# Designing a minibinder against a lysozyme inhibitor LprI-like protein

The target is the lysozyme inhibitor LprI-like N-terminal domain-containing protein.

Target sequence: MINRMRPVENELNSYTYENTRYCAEFLGYREKLHQKWDEELTKIYRLLMSKYSDSQKKSLKSEEIAWIKKRQKAIDKISSEMNGCLGGVVIENTEIDTIKSRAIELARRYDGL

Starting binder: PSERDRKILSYLAQIAELISQFIQGVENIKRRSGGDSPEDKALIEKGLKALIQLVTWLIRKIEKA

Predicted structure:
Amino acid sequence: MINRMRPVENELNSYTYENTRYCAEFLGYREKLHQKWDEELTKIYRLLMSKYSDSQKKSLKSEEIAWIKKRQKAIDKISSEMNGCLGGVVIENTEIDTIKSRAIELARRYDGL
Amino acid sequence: PSERDRKILSYLAQIAELISQFIQGVENIKRRSGGDSPEDKALIEKGLKALIQLVTWLIRKIEKA
């Protein structure tokens, strides 16, 4: 999962250095990277659910609901304090880092099965 | 001014606008929550990192102009 994402990150990050005229274009590339990490998190979550017992599934689902709420609270604070395109980039950077960290954690759990 | 000069001025204006947005964000944080908590300091740092990321990107555009 992480090694597969390295080329995607390299390509999408390179767009931010080569093909931008405005902050909105930069933000668009951050949003695409955010979407790709969300897809990867979804894949690893489903893989765990496919291997987990009913007790483990219930625990993981409860944990994920709590994680989603914590993430949304953090994003709401950023949205309330930072406006404009810069605020959007802060939001997307935070989403990317948060989702990537969670995907890596779940992948580590999967590898330990 | 030449077309190249106008493009460079446009990039500089965007950098100034981003700096203004960062300063406004810091002012908002200080006004609404004081600015001294670990959470506020982390948000200011995230804002600064995003600003640097954008400014670096715009500077590369100026260098190619």

All structures and binding effects described here are computed predictions, and none has been measured.

## The binder's first helix

For binding to the target, P1M is predicted to be beneficial. The proline in the binder's N-terminal loop has no steady contact, and methionine only grazes target Y15. Farther away, binder L18 and L54 gain contact with target C85, while L54 leaves target C23. So light a touch at the terminus does not clearly explain the gain. This mutant becomes the incumbent, the design on which further changes are made and against which they are judged.

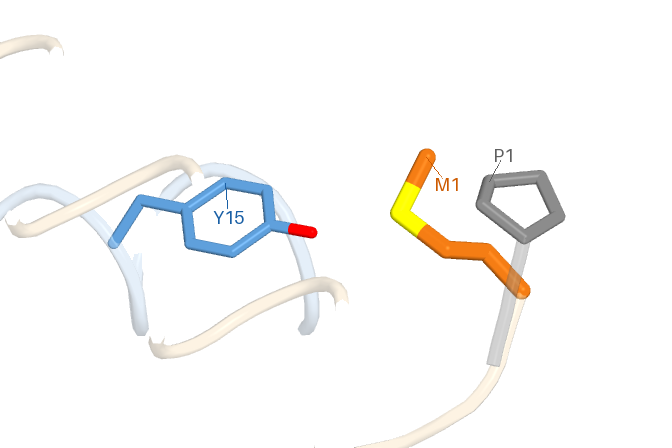
P1M near target Y15, with the old binder laid onto the new pose, the old side chain in gray, the new one in orange and the target's residue in blue. Here and below, any dashes link polar atoms that lie close in one sampled model; a bond that most other predictions lack is treated as absent in the text.

When Q21Y is applied, modelled binding weakens. In the first helix, binder Q21 rests against target G84 and L86 and hydrogen-bonds to the backbone of C85 and L86. Tyrosine keeps the packing and reaches target N83, to which binder Q24 also gains a hydrogen bond, but the backbone bonds disappear. Covering more surface seems a poor substitute for an amide that pairs with exposed main chain.

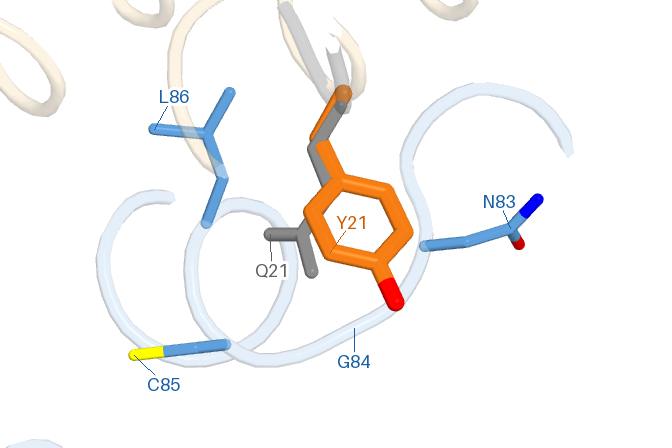
Q21Y with target N83, G84, C85 and L86.

In terms of predicted binding, R6K is neither a gain nor a loss relative to the incumbent. Early in the first helix, either long, positive side chain lies against target E11 and Y15. Binder Q14 gains a hydrogen bond to target Y22, and binder Q21 loses its bond to target C85. The arginine stays.

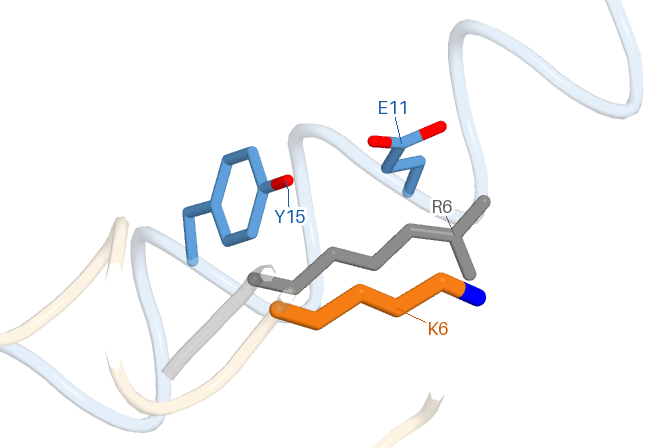
R6K beside target E11 and Y15.

The L18H mutant has a lower computed affinity than the incumbent. Leucine, midway along the first helix, nestles against target C85 and L86. Histidine keeps only C85, and binder Q21 loses its hydrogen bond to that residue's backbone. A flat, polar ring probably fits this nonpolar spot less well.

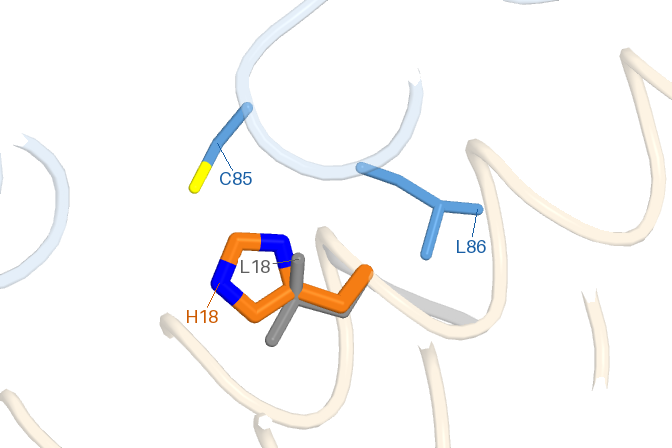
L18H beside target C85 and L86.

With L18Q, the binder is expected to hold the target less tightly. Glutamine merely brushes target C23 and L86, and its neighbours loosen too: binder Q21 loses target G84 and the bond to C85, and binder F22 comes away from target L86. Both replacements suggest that a hydrophobic side chain at position 18 supports this whole patch.

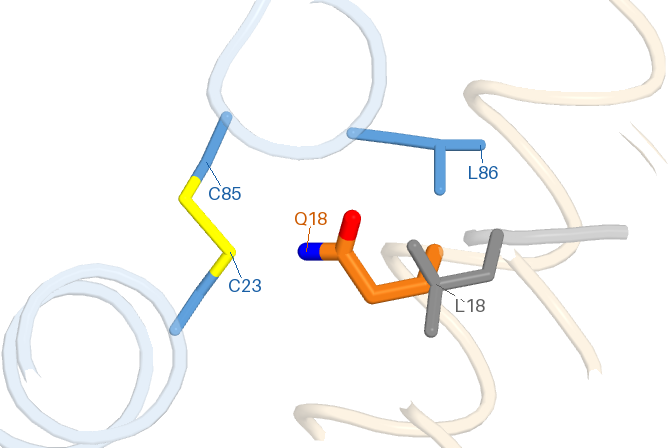
L18Q with target C23, C85 and L86.

## The surface around target F26, M82 and L86

For Q53Y, the predicted direction of binding is downward. Binder Q53, in the second helix, hydrogen-bonds to target N93, and tyrosine trades that bond for contact with target F26. Binder A50 also loses target V89, and binder L54 loses target C85 and L86. The large ring may disturb more packing than it adds.

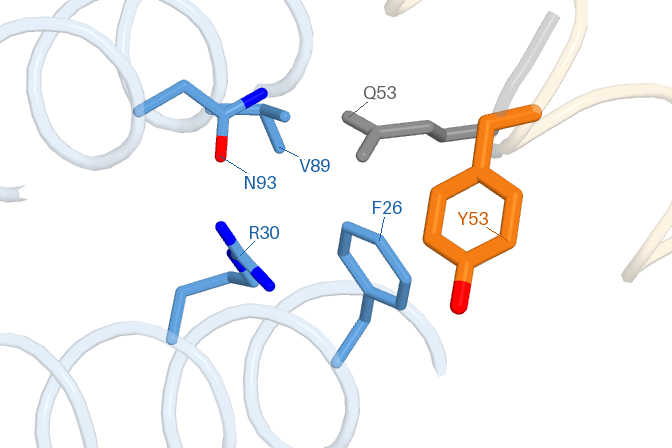
Q53Y among target F26, R30, V89 and N93.

For binding to the target, L54E is predicted to be strongly detrimental. This second-helix leucine sits in a hydrophobic cluster of target F26, C85, L86 and V89, of which glutamate retains only F26. The losses spread, with binder W57 parting from target F26 and binder A50 from target V89. The likely cause is the cost of moving a charge out of water and onto a nonpolar surface.

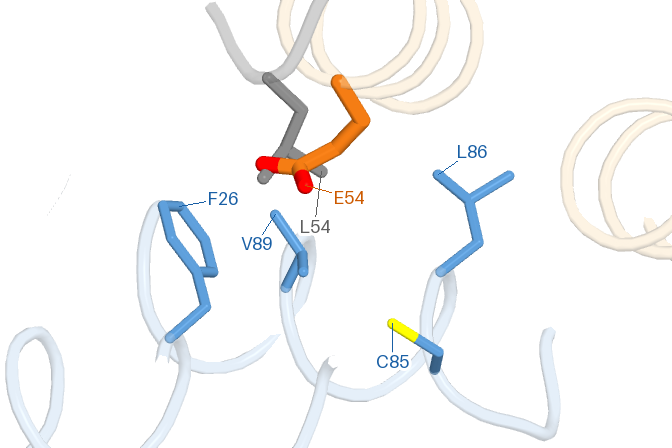
L54E with target F26, C85, L86 and V89.

When G25H is applied, the hold on the target is expected to weaken. The first-helix glycine only skims target E81 and M82. Histidine settles against M82, and binder K46 gains target V90. However, binder L18 loses target C85, and binder Q21 loses both target G84 and its bond to C85. A side chain here may prop the helix away from the target.

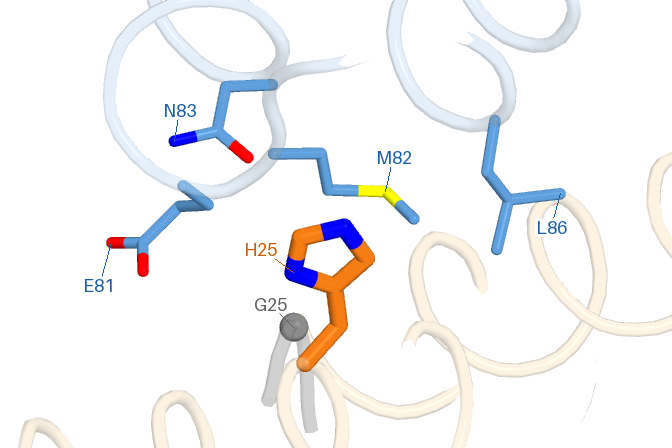
G25H with target E81, M82, N83 and L86.

In terms of modelled binding, L54K is a large step backward from the incumbent. Like glutamate, lysine keeps only target F26 from the cluster. Target E25 also loses its contact with binder W57 and its salt bridge with binder K61. Since both signs of charge fare badly, the trouble is probably charge itself in a site suited to leucine.

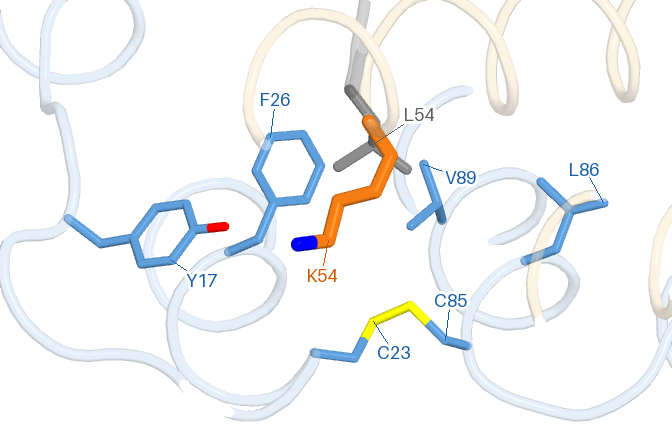
L54K among target Y17, C23, F26, C85, L86 and V89.

The G25F mutant falls below the incumbent in predicted affinity. Phenylalanine presses against target E81 and M82, yet binder L18 and Q21 lose the same contacts as with G25H. That a polar and a nonpolar ring do similar harm points to bulk: glycine seems to let the first helix lie close.

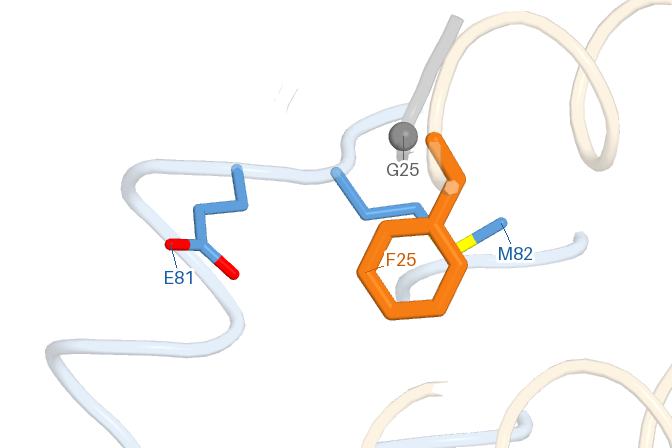
G25F beside target E81 and M82.

With L54D, the binder is predicted to bind far less tightly. The mutant cannot be placed reliably on the target, so there are no new contacts to interpret. Aspartate is short and charged, and presumably cannot replace leucine against target F26, C85, L86 and V89, in line with the other charged residues tried here.

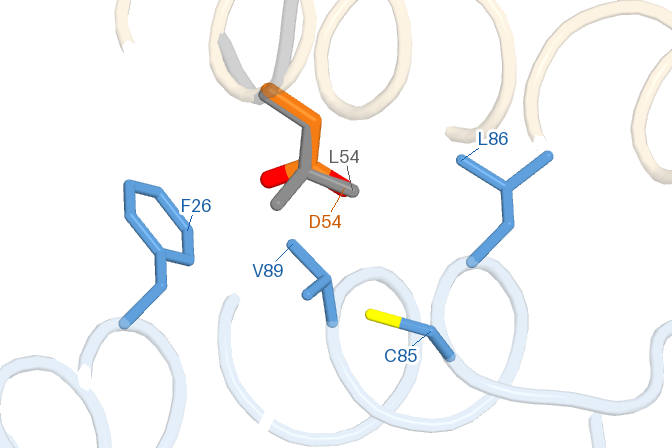
The L54D mutant laid onto the incumbent's pose, with target F26, C85, L86 and V89.

## The edges near target E81 and N19

For R32K, computed binding moves neither up nor down. Binder R32, late in the first helix, hydrogen-bonds to the backbone and side chain of target S80 and leans on E81. Lysine keeps only the backbone bond. Target E81 gains a hydrogen bond from binder S33, but loses binder L43 and sits near the like charge of binder D40. These effects may cancel, and the change is not kept.

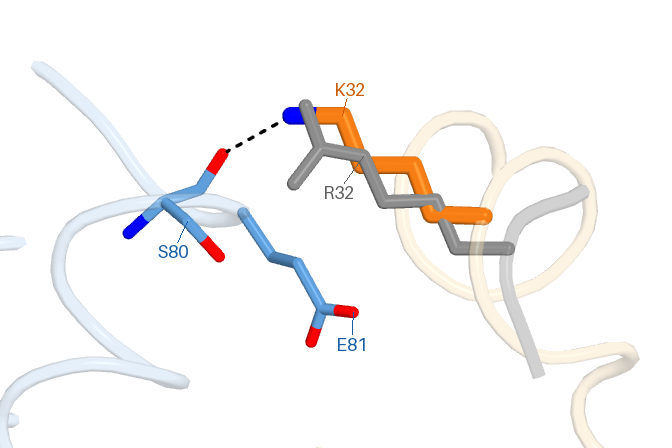
R32K beside target S80 and E81.

For binding to the target, S10F is predicted to be neutral. The first-helix serine has only glancing contact with target Y15, E18 and N19. Phenylalanine lies more fully against E18 and N19, while binder S33 loses its hydrogen bond to target K77. A hydrophobic ring probably earns little against such polar partners, and serine stays.

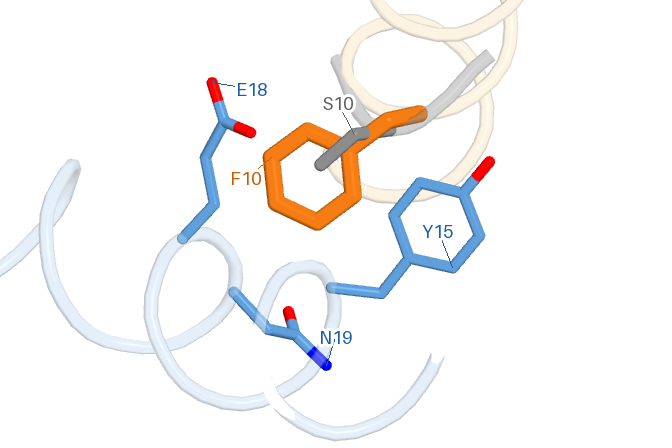
S10F with target Y15, E18 and N19.

When R32T is applied, binding is expected to strengthen. Threonine gives up arginine's bonds to target S80 and hydrogen-bonds to E81 instead, and the binder shifts on the target. Binder Q14 now hydrogen-bonds to target Y17, binder L54 meets the same tyrosine, and binder W57 reaches target T16. In exchange, binder Q14, L43 and A50 lose target N19, E81 and V89, respectively.

Since lysine brings no gain here, a short side chain with a hydroxyl may be what allows the new seating, though the local bond and the shift cannot be weighed separately. This mutant, carrying P1M and R32T, becomes the incumbent.

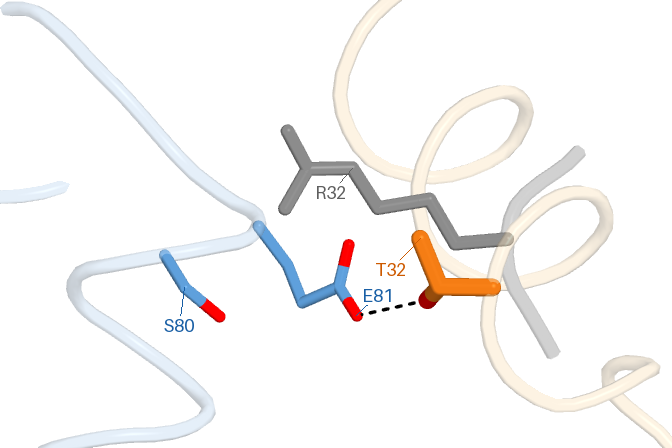
R32T beside target S80 and E81.

## The target stretch from K77 to L86

In terms of predicted binding, Q21T is a step backward from the new incumbent. Threonine still touches target L86 but loses G84 and the hydrogen bonds to the backbone of C85 and L86. Renewed contact between binder L54 and target L86 does not compensate. Threonine is probably too short to reach the main chain, and as with tyrosine, the missing backbone bonds are the likely cost.

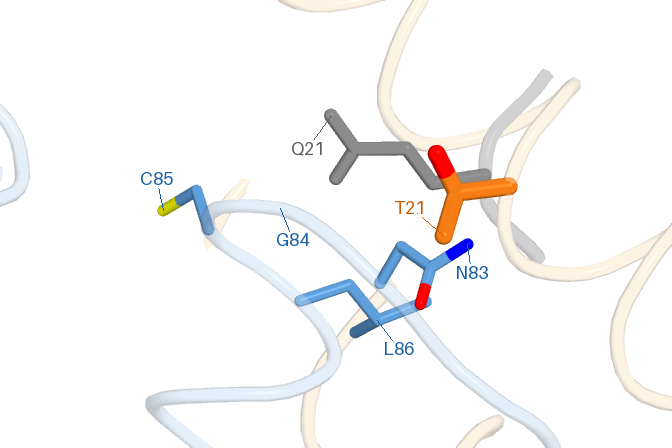
Q21T with target N83, G84, C85 and L86.

The Q24M mutant is similar to the incumbent in computed affinity. Binder Q24, in the first helix, has no lasting contact, and methionine scarcely reaches target E81. The position seems too peripheral for this change to matter, and glutamine is retained.

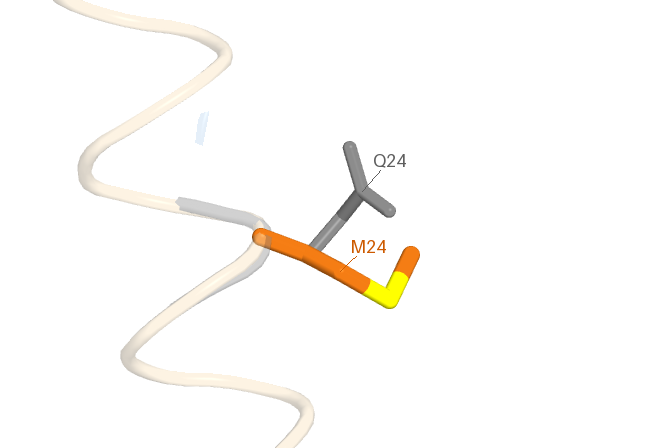
Q24M, with no target residue close enough to be drawn.

With L43M, the binder is predicted to hold the target about as tightly as before. The second-helix leucine lies against target K77, I78 and M82. Methionine keeps K77 and I78 and exchanges M82 for E81. The site appears to accept either hydrophobic side chain, and the incumbent stands.

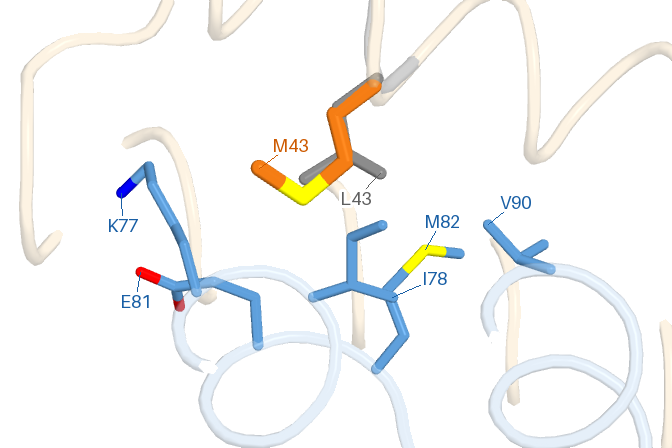
L43M among target K77, I78, E81, M82 and V90.

## The whole interface

The best design overall carries P1M and R32T. Its predicted binding is far better than that of the starting binder, and its interface is modelled with confidence.

Final binder: MSERDRKILSYLAQIAELISQFIQGVENIKRTSGGDSPEDKALIEKGLKALIQLVTWLIRKIEKA

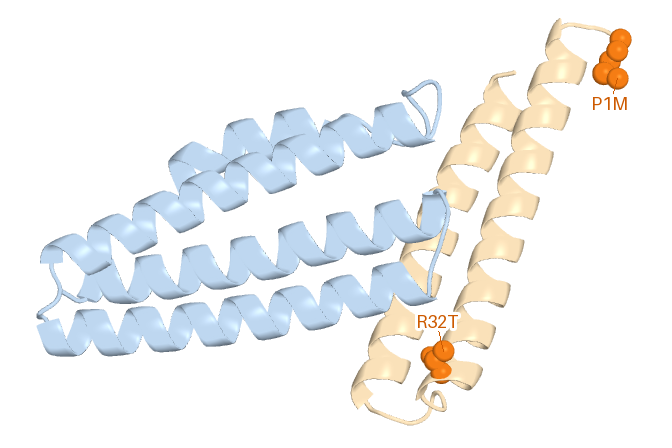
The final complex, with the target in pale blue, the binder in pale orange and the side chains that differ from the start as orange spheres.

The predictions favor a hydrophobic core, with binder L18 and F22 against target L86, and binder L54 against target Y17 and V89 in the final pose. Beside it, they favor glutamine at binder position 21, to bond with the backbone of target C85 and L86, and glycine at 25, apparently for a close approach. Threonine at 32, bonding to target E81, is preferred to a long, positive side chain. Position 43 takes leucine or methionine, and methionine outdoes proline at position 1 for unclear reasons.

Other modelled contacts go untested by any change. Binder W57 lies against target T16, Y17, E18 and F26, and binder N28 and I29 hold target E81. Salt bridges join binder D40 to target K77, and binder R60 and K64 to target E18.

Above all, the predictions argue against a charge at binder position 54. They also disfavor polar residues at 18, rings at 25, tyrosine at 53 and replacements at 21 that give up the backbone bonds. A larger side chain can add a contact of its own while costing its neighbours theirs, so each change is best judged across the whole interface.